A phenylalanine on one of its helices is the most distinctive residue of this site on an Actinomyces acylphosphatase. Charged side chains lie nearby, and the site extends across neighbouring strands to the C-terminal tail. The binder is an antibody Fv. All structures and binding outcomes here come from computational prediction, not measurement.

Target: MAGPHDKRAVDVRVHGDVQGVGYRFGALRKADELDLAGWVRNESDGDVTAHLEGLGHRVESMLDWMRTGTKWSNVSRVDVEDVDVQGLEGFELG

Starting design: VH: EVKLLESGPGLVQPSQTLSLTCTVSGFSLSKHAVSWVRQPPGKGLEWIAAIYPDGRTKYNSALKSRLSINRDTSKSQVFLKMNSLQTEDTAIYFCTRGFVPGKKPYWGPGTMVTVSS VL: DIQMTQSPPSLSASLGDKVTITCQASQDIIIALAWYQQKPGKAPRQLIRYASQLQLGTPSRFSGSGSGRDFSFSISNVASEDIASYYCLQGYDGRTFGAGTKLEIK

Here is the predicted structure of the unmutated complex.
């Protein structure tokens, strides 16, 4: 079960028409709103990847947003893998 | 208290390789990205490179062929290497934490590098 | 890479004036833009993030606006402590500073 801080971390891969449509910046704004740490990146294959960590319910809210994205994006699939909390501070566009 | 401190050779000759070190304290390199920014005397700021918490790097594309950024997280040090120096590379070199929205940026005081024969 | 065209390169203002500096991005960067102040001999200080959000400690006479490709930064009621160079920075993809604007008080 969750440790004394109830933190969760996930690695995420987002498939679809998700580059060049403000998706990473939208993710940054949402993660900042939810006080999540991590990063979000464009990959050379057209996918977006991310690492999210923070309070479990906020991570779920972020994942819900990532399944929809911006009005300009077309998200076809979001793959999620639970991973160990790294203790990151802040959210990077990177 | 977050601090960054640059160190380097001061004076170097053209065609030589620049090696700069940023020593950080008050935070972990495994948790924060660090960037290098330079400023030629009397001129504007130029972002050079960054290294991220997971070790990925990003470079200014105009300089990328001459740059390498690395770190030793256990020693709290970030290193910048720039090959094939020219007089145009004369600048104050800063390391900084905080090109992340929502975070307070922190800057070192900078170190002057003069490229002159 | 994303290019940032900043103008004007220099400004001369009287105390109490309103001044405006612009930056234009070579592509749509939404609001991924910050404004920095640099006083002579000092490291830069971020005044504004996300095009319009004041950093803690930034006086309210500073403002920023814009989205997409066109951004503005203004100082109302210019004061002597505002003598500095000002830079925009895009953070959408990579990092690119504008060429800077030097503000002098006459």
């Amino acid at each position: 079960m969750a440790g004394p801080h109830d933190k969760r971390a996930v690695d995420v891969r987002v498939h679809g028409d998700v580059q060049g449509v403000g998706y990473r910046f939208g993710a940054l704004r949402k993660a900042d709103e939810l006080d999540l740490a991590g990063w979000v990146r464009n990959e050379s294959d057209g996918d977006v990847t991310a690492h999210l960590e923070g309070l479990g319910h906020r991570v779920e809210s972020m994942l819900d947003w990532m399944r929809t994205g911006t009005k300009w994006s077309n998200v076809s699939r979001v793959d999620v893998e639970d991973v160990d909390v790294q203790g990151l501070e802040g959210f990077e566009l990177g | 208290e977050v601090k960054l401190l640059e160190s380097g050779p001061g004076l170097v000759q053209p065609s030589q390789t620049l090696s700069l070190t940023c020593t950080v304290s008050g935070f972990s390199l495994s948790k924060h990205a660090v960037s290098w920014v330079r400023q030629p005397p009397g001129k504007g700021l130029e972002w050079i490179a960054a290294i991220y918490p997971d070790g990925r790097t990003k470079y200014n594309s105009a300089l990328k062929s001459r740059l390498s950024i690395n770190r030793d997280t256990s020693k709290s040090q970030v290193f910048l290497k720039m090959n094939s120096l020219q007089t145009e590379d004369t600048a104050i070199y800063f390391c900084t934490r905080g090109f992340v929205p929502g975070k307070k940026p922190y800057w070192g005081p900078g170190t002057m590098v003069t490229v002159s024969s | 890479d994303i290019q940032m065209t900043q103008s004007p390169p220099s400004l001369s203002a009287s105390l109490g004036d309103k001044v405006t500096i612009t930056c234009q991005a070579s592509q749509d960067i939404i609001i991924a833009l910050a404004w920095y102040q640099q006083k002579p001999g000092k490291a830069p200080r971020q005044l504004i993030r996300y095009a319009s959000q004041l950093q803690l400690g930034t006086p309210s006479r500073f403002s920023g606006s814009g989205s997409g490709r066109d951004f503005s930064f203004s100082i109302s009621n210019v004061a002597s402590e505002d003598i500095a160079s000002y830079y925009c920075l895009q953070g959408y993809d990579g990092r690119t500073f504008g060429a800077g604007t030097k503000l002098e008080i006459k």

Numbering is sequential along each chain. Binder residues are labelled heavy or light, and unlabelled ones are the target's. Each round is compared with the reference, the best design so far.

Round 1 puts asparagine in place of heavy Phe99, which has no lasting target contact, and leucine in place of heavy Pro101, which rests on Leu28. Think of the pair as a predicted upgrade to binding, and the new reference. Heavy Asn99 hydrogen-bonds to the Phe91 backbone, while heavy Leu101 covers both Phe25 and Leu28. Either the polar anchor or the wider hydrophobic contact could be responsible.

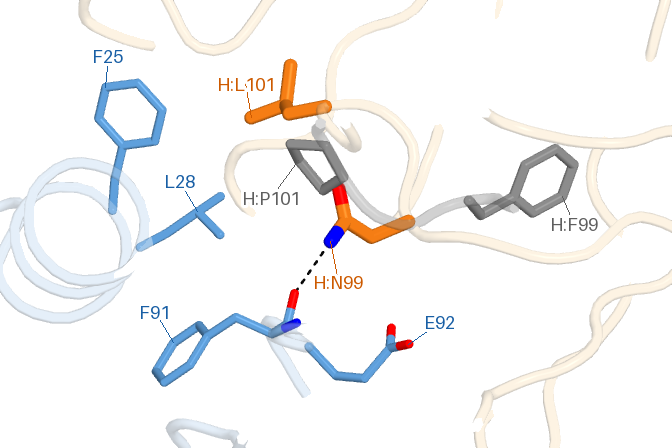
Heavy Asn99 and Leu101 near Phe25, Leu28, Phe91 and Glu92, with old side chains gray, new ones orange and target residues blue. Only one of the repeated predictions is pictured each time, with dashes for its possible hydrogen bonds; the discussion ignores those that don't recur across predictions.

Round 2 tries glutamine in place of heavy Asn99, the partner of the Phe91 backbone. Upon this mutation, the complex is predicted to form about as readily, and the reference stands. Glutamine loses the hydrogen bond and only grazes Glu92, so that bond seems dispensable.

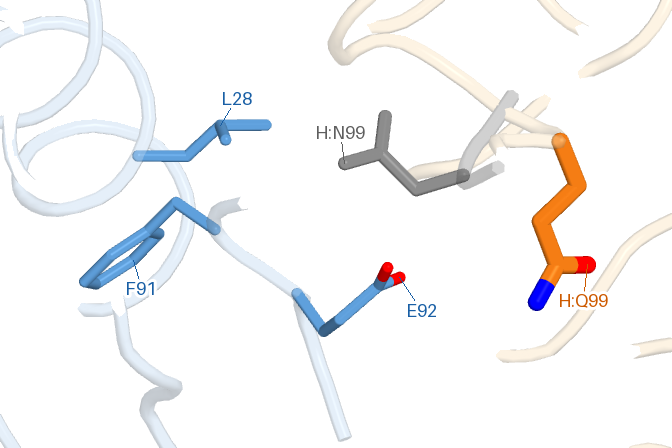
Glutamine in place of heavy Asn99, with Leu28, Phe91 and Glu92.

Round 3 puts phenylalanine in place of heavy Lys31, which lies along Gly87, Leu88 and Glu89. This makes the modelled antibody bind far worse, and it is dropped. No reliable pose emerges. A rigid ring may fit this acidic loop less well than a flexible, positive side chain.

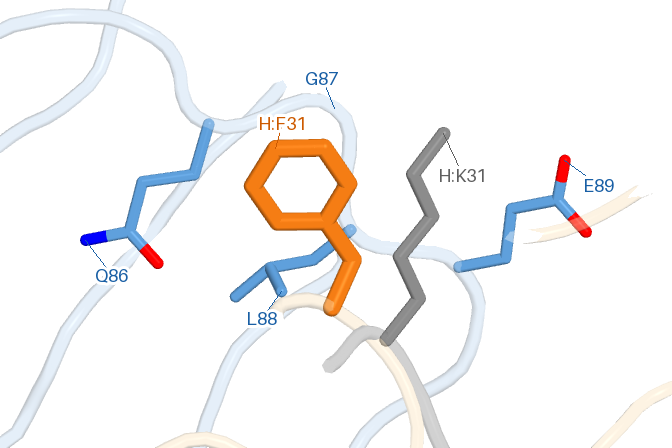
Phenylalanine in place of heavy Lys31, beside Gln86 through Glu89.

Round 4 combines tyrosine in place of the same heavy Lys31 with lysine in place of light Arg49, a framework residue salt-bridged to Asp32. Once both are in, the binder is expected to bind far more loosely, and neither is kept. Its placement is uncertain. The result echoes the previous aromatic mutation, though the lysine may contribute.

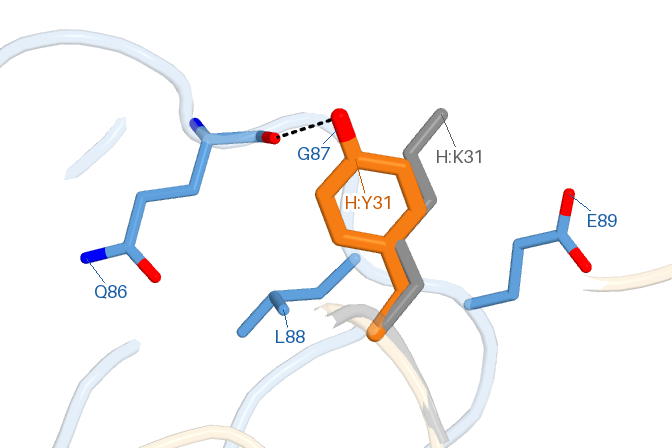
Tyrosine in place of heavy Lys31, beside Gln86 through Glu89.

Round 5 tests lysine in place of heavy Arg56, which forms a salt bridge with Glu43 and leans on Arg41 despite their like charges. In this variant, the predicted hold is far weaker, so the reference stays. There is no dependable pose to explain why so conservative a mutation costs so much.

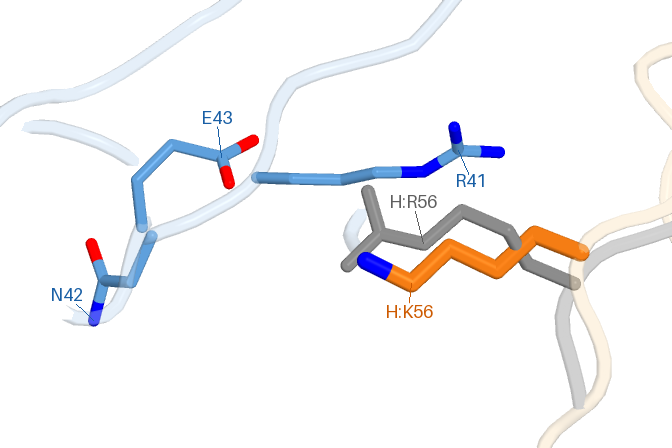
Lysine in place of heavy Arg56, with Arg41, Asn42 and Glu43.

Round 6 puts leucine in place of light Ile30, which touches Phe25. Think of it as neutral for predicted binding, and it is not carried forward. Leucine keeps Phe25 and also reaches Trp72, suggesting that either aliphatic shape serves.

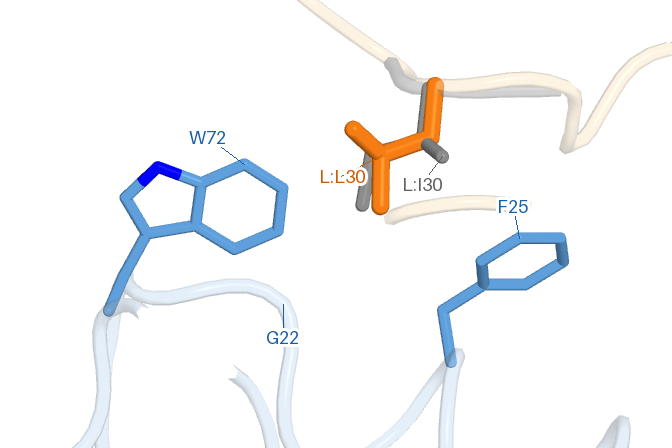
Leucine in place of light Ile30, with Gly22, Phe25 and Trp72.

Round 7 pairs serine in place of heavy Arg56, the neighbour of Arg41 and Glu43, with tryptophan in place of light Tyr92, which touches Gly22 and Phe25 and hydrogen-bonds to the Gly22 backbone. The modelled complex forms far less readily, and both are discarded. No convincing pose remains. Each mutation removes a polar partner for the target, but their effects cannot be separated.

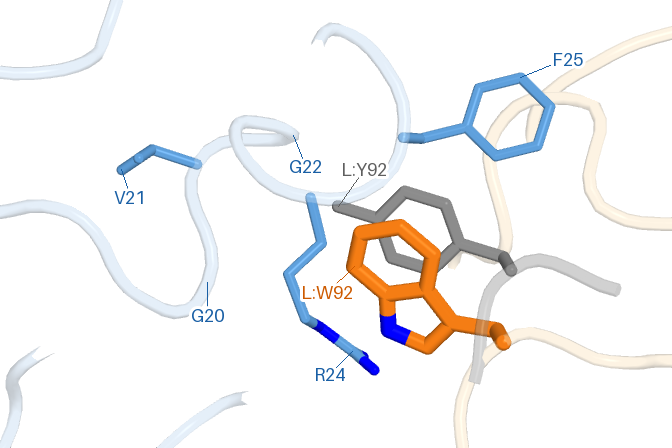
Tryptophan in place of light Tyr92, with Gly20, Val21, Gly22, Arg24 and Phe25.

Round 8 puts phenylalanine in place of light Ala32, which sits against Phe25, and leucine in place of light Tyr50, which contacts Phe25 and Arg29 and hydrogen-bonds to Asp32. Together they make the design bind far worse in prediction, leaving the reference unchanged. The pose is unresolved. Crowding at Phe25 and loss of the tyrosine hydroxyl are both plausible causes.

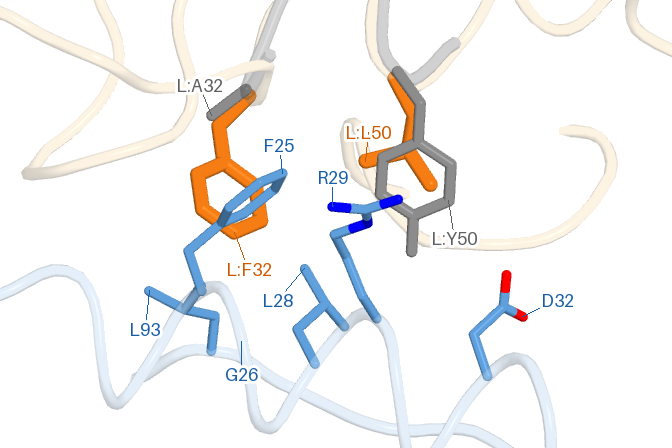
Light Phe32 and Leu50 overlaid on the reference pose, near Phe25, Leu28, Arg29 and Asp32.

Round 9 tries threonine in place of light Ile31, which rests against Phe25 and Arg29. With this mutation, the binder is predicted to bind more tightly, and it becomes the reference. Threonine gives up the nonpolar contacts and hydrogen-bonds to Arg29. A small hydroxyl side chain probably suits this charged edge of the hydrophobic patch better.

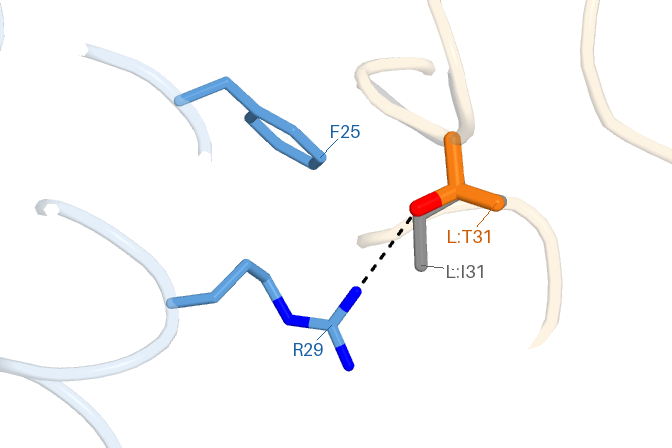
Threonine in place of light Ile31, with Phe25 and Arg29.

Round 10 puts aspartate in place of heavy Asn99, bonded to the Phe91 backbone, and serine in place of light Tyr92, which meets Gly22 and Phe25. The computed hold is far weaker, and the pair is set aside. Aspartate brings negative charge near Glu92. Serine makes a backbone hydrogen bond with Arg24 but leaves Phe25, and heavy Leu101 loses Phe25 and Leu28. Repulsion and lost packing may both matter.

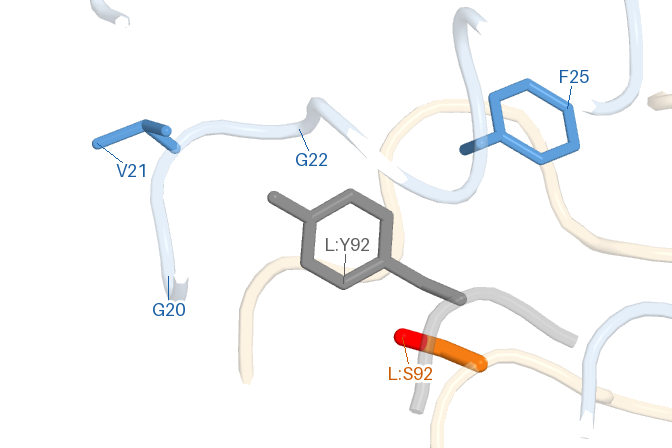
Serine in place of light Tyr92, with Gly20, Val21, Gly22 and Phe25.

Round 11 places tryptophan in place of light Tyr92, again beside Gly22 and Phe25, and glutamine in place of light Asp93, which pairs with Arg24. Think of these as a predicted downgrade, and neither is retained. Tryptophan preserves the packing without the Gly22 hydrogen bond, and glutamine finds no stable partner. The missing polar links likely explain the loss, in unknown shares.

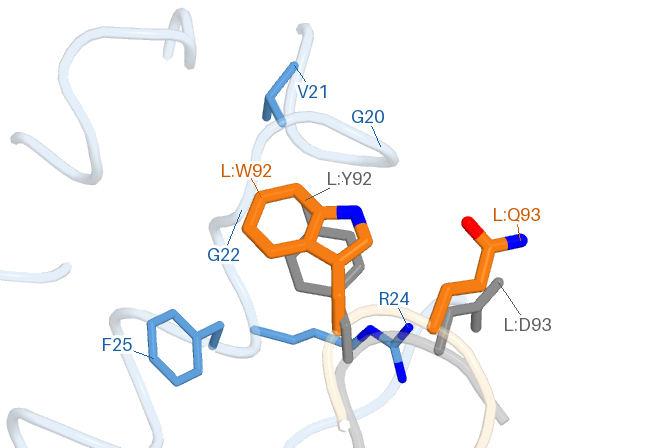
Light Trp92 and Gln93, with Gly22, Arg24 and Phe25.

Round 12 puts proline in place of heavy Arg56, beside Arg41 and Glu43, and proline in place of light Arg95, which has no persistent target contact. The complex is predicted to form more readily, making this the reference. Heavy Pro56 packs against Arg41 without the repulsion or the Glu43 bridge, and heavy Ala33 and heavy Asn99 gain backbone hydrogen bonds with Glu92. Light Pro95 stays off the target. The earlier serine variant also removed the repulsion yet fared badly, so loop shaping by either proline may matter more than charge.

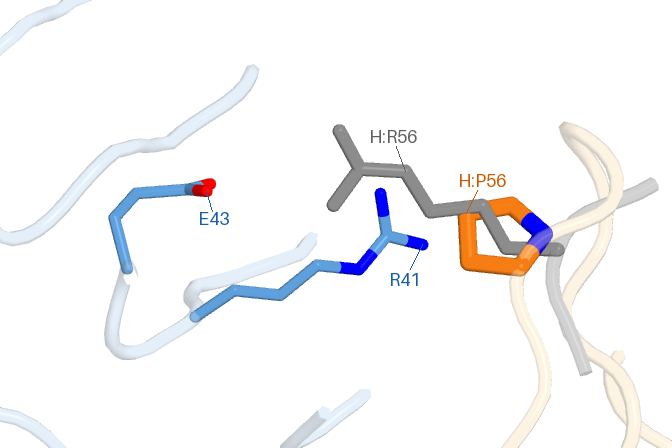
Proline in place of heavy Arg56, with Arg41 and Glu43.

Round 13 tests methionine in place of heavy Tyr52, which contacts Glu92 and Gly94 and hydrogen-bonds to the Leu93 backbone. The modelled antibody binds much the same, and tyrosine stays. Methionine retains only Glu92, implying that the tip of the tail adds little.

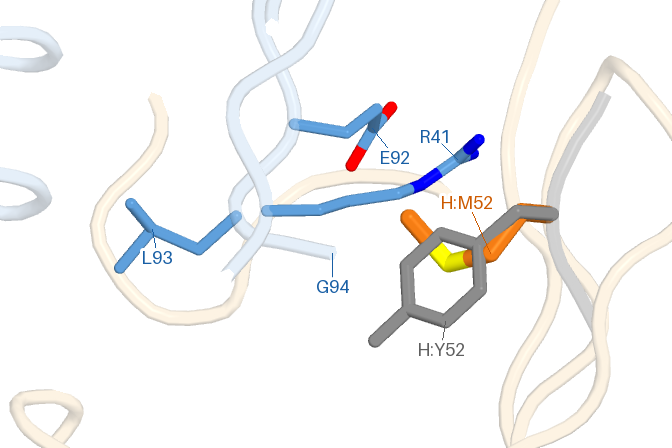
Methionine in place of heavy Tyr52, with Arg41, Glu92, Leu93 and Gly94.

Round 14 puts leucine in place of light Ala32, against Phe25. Once it is in, the binder is expected to bind far more loosely, so alanine remains. No trustworthy pose results. Alongside round 8, this suggests there is room here only for a small side chain.

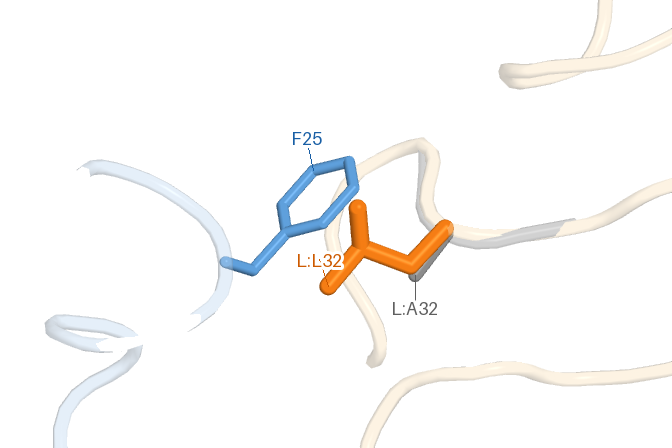
Leucine in place of light Ala32, overlaid on the reference pose beside Phe25.

Round 15 tries lysine in place of heavy Pro53, which rests on Leu88 and Glu92. The predicted hold is weaker, and the reference stands. Lysine adds Trp39 and hydrogen-bonds to the backbones of Gly38, Glu89 and Gly90, but heavy Tyr52 and heavy Asn99 lose their contacts with Glu92. The new reach may disturb a loop that proline keeps in position.

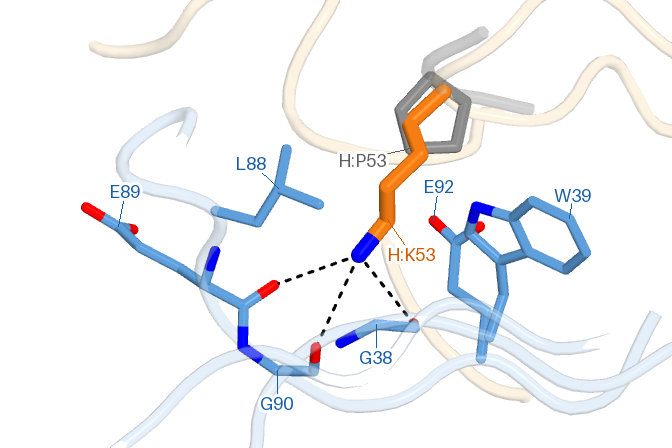
Lysine in place of heavy Pro53, with Gly38, Trp39, Leu88, Glu89, Gly90 and Glu92.

Round 16 puts aspartate in place of light Arg49, the salt-bridge partner of Asp32. Think of it as a downgrade to predicted binding, and it is left out. Aspartate makes no lasting contact, and the backbone bond between heavy Asn99 and Glu92 disappears. Removing the positive partner of Asp32 is the likely cause.

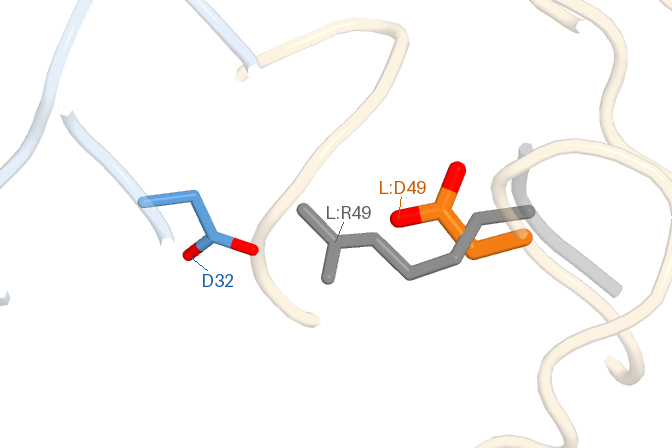
Aspartate in place of light Arg49, with Asp32.

The best design is the reference from round 12, carrying heavy Asn99, Leu101 and Pro56 and light Thr31 and Pro95. It is predicted to bind far better than the start, with a confidently modelled interface.

Final design: VH: EVKLLESGPGLVQPSQTLSLTCTVSGFSLSKHAVSWVRQPPGKGLEWIAAIYPDGPTKYNSALKSRLSINRDTSKSQVFLKMNSLQTEDTAIYFCTRGNVLGKKPYWGPGTMVTVSS VL: DIQMTQSPPSLSASLGDKVTITCQASQDIITALAWYQQKPGKAPRQLIRYASQLQLGTPSRFSGSGSGRDFSFSISNVASEDIASYYCLQGYDGPTFGAGTKLEIK

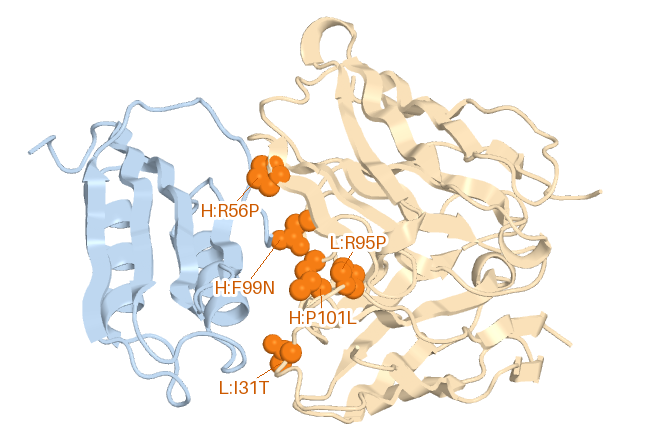
The final complex, target pale blue and binder pale orange, with side chains that differ from the start as orange spheres.

The predictions favor a close-fitting nonpolar surround for Phe25 and Leu28: aliphatic side chains at heavy 101 and light 30, tyrosines at light 50 and 92, and a small alanine at light 32. Around that patch they favor polar partners, with light Thr31 for Arg29, light Asp93 for Arg24 and light Arg49 for Asp32. Along the tail, they favor heavy Lys31, a neutral amide at heavy 99 and backbone bonds to Glu92, with prolines at heavy 53 and 56, the latter facing Arg41.

They disfavor bulk at light 32, aromatic rings at heavy 31, lysine at heavy 53 or 56, and acid at light 49 or, less certainly, heavy 99. Added contacts are a poor guide when they displace existing ones.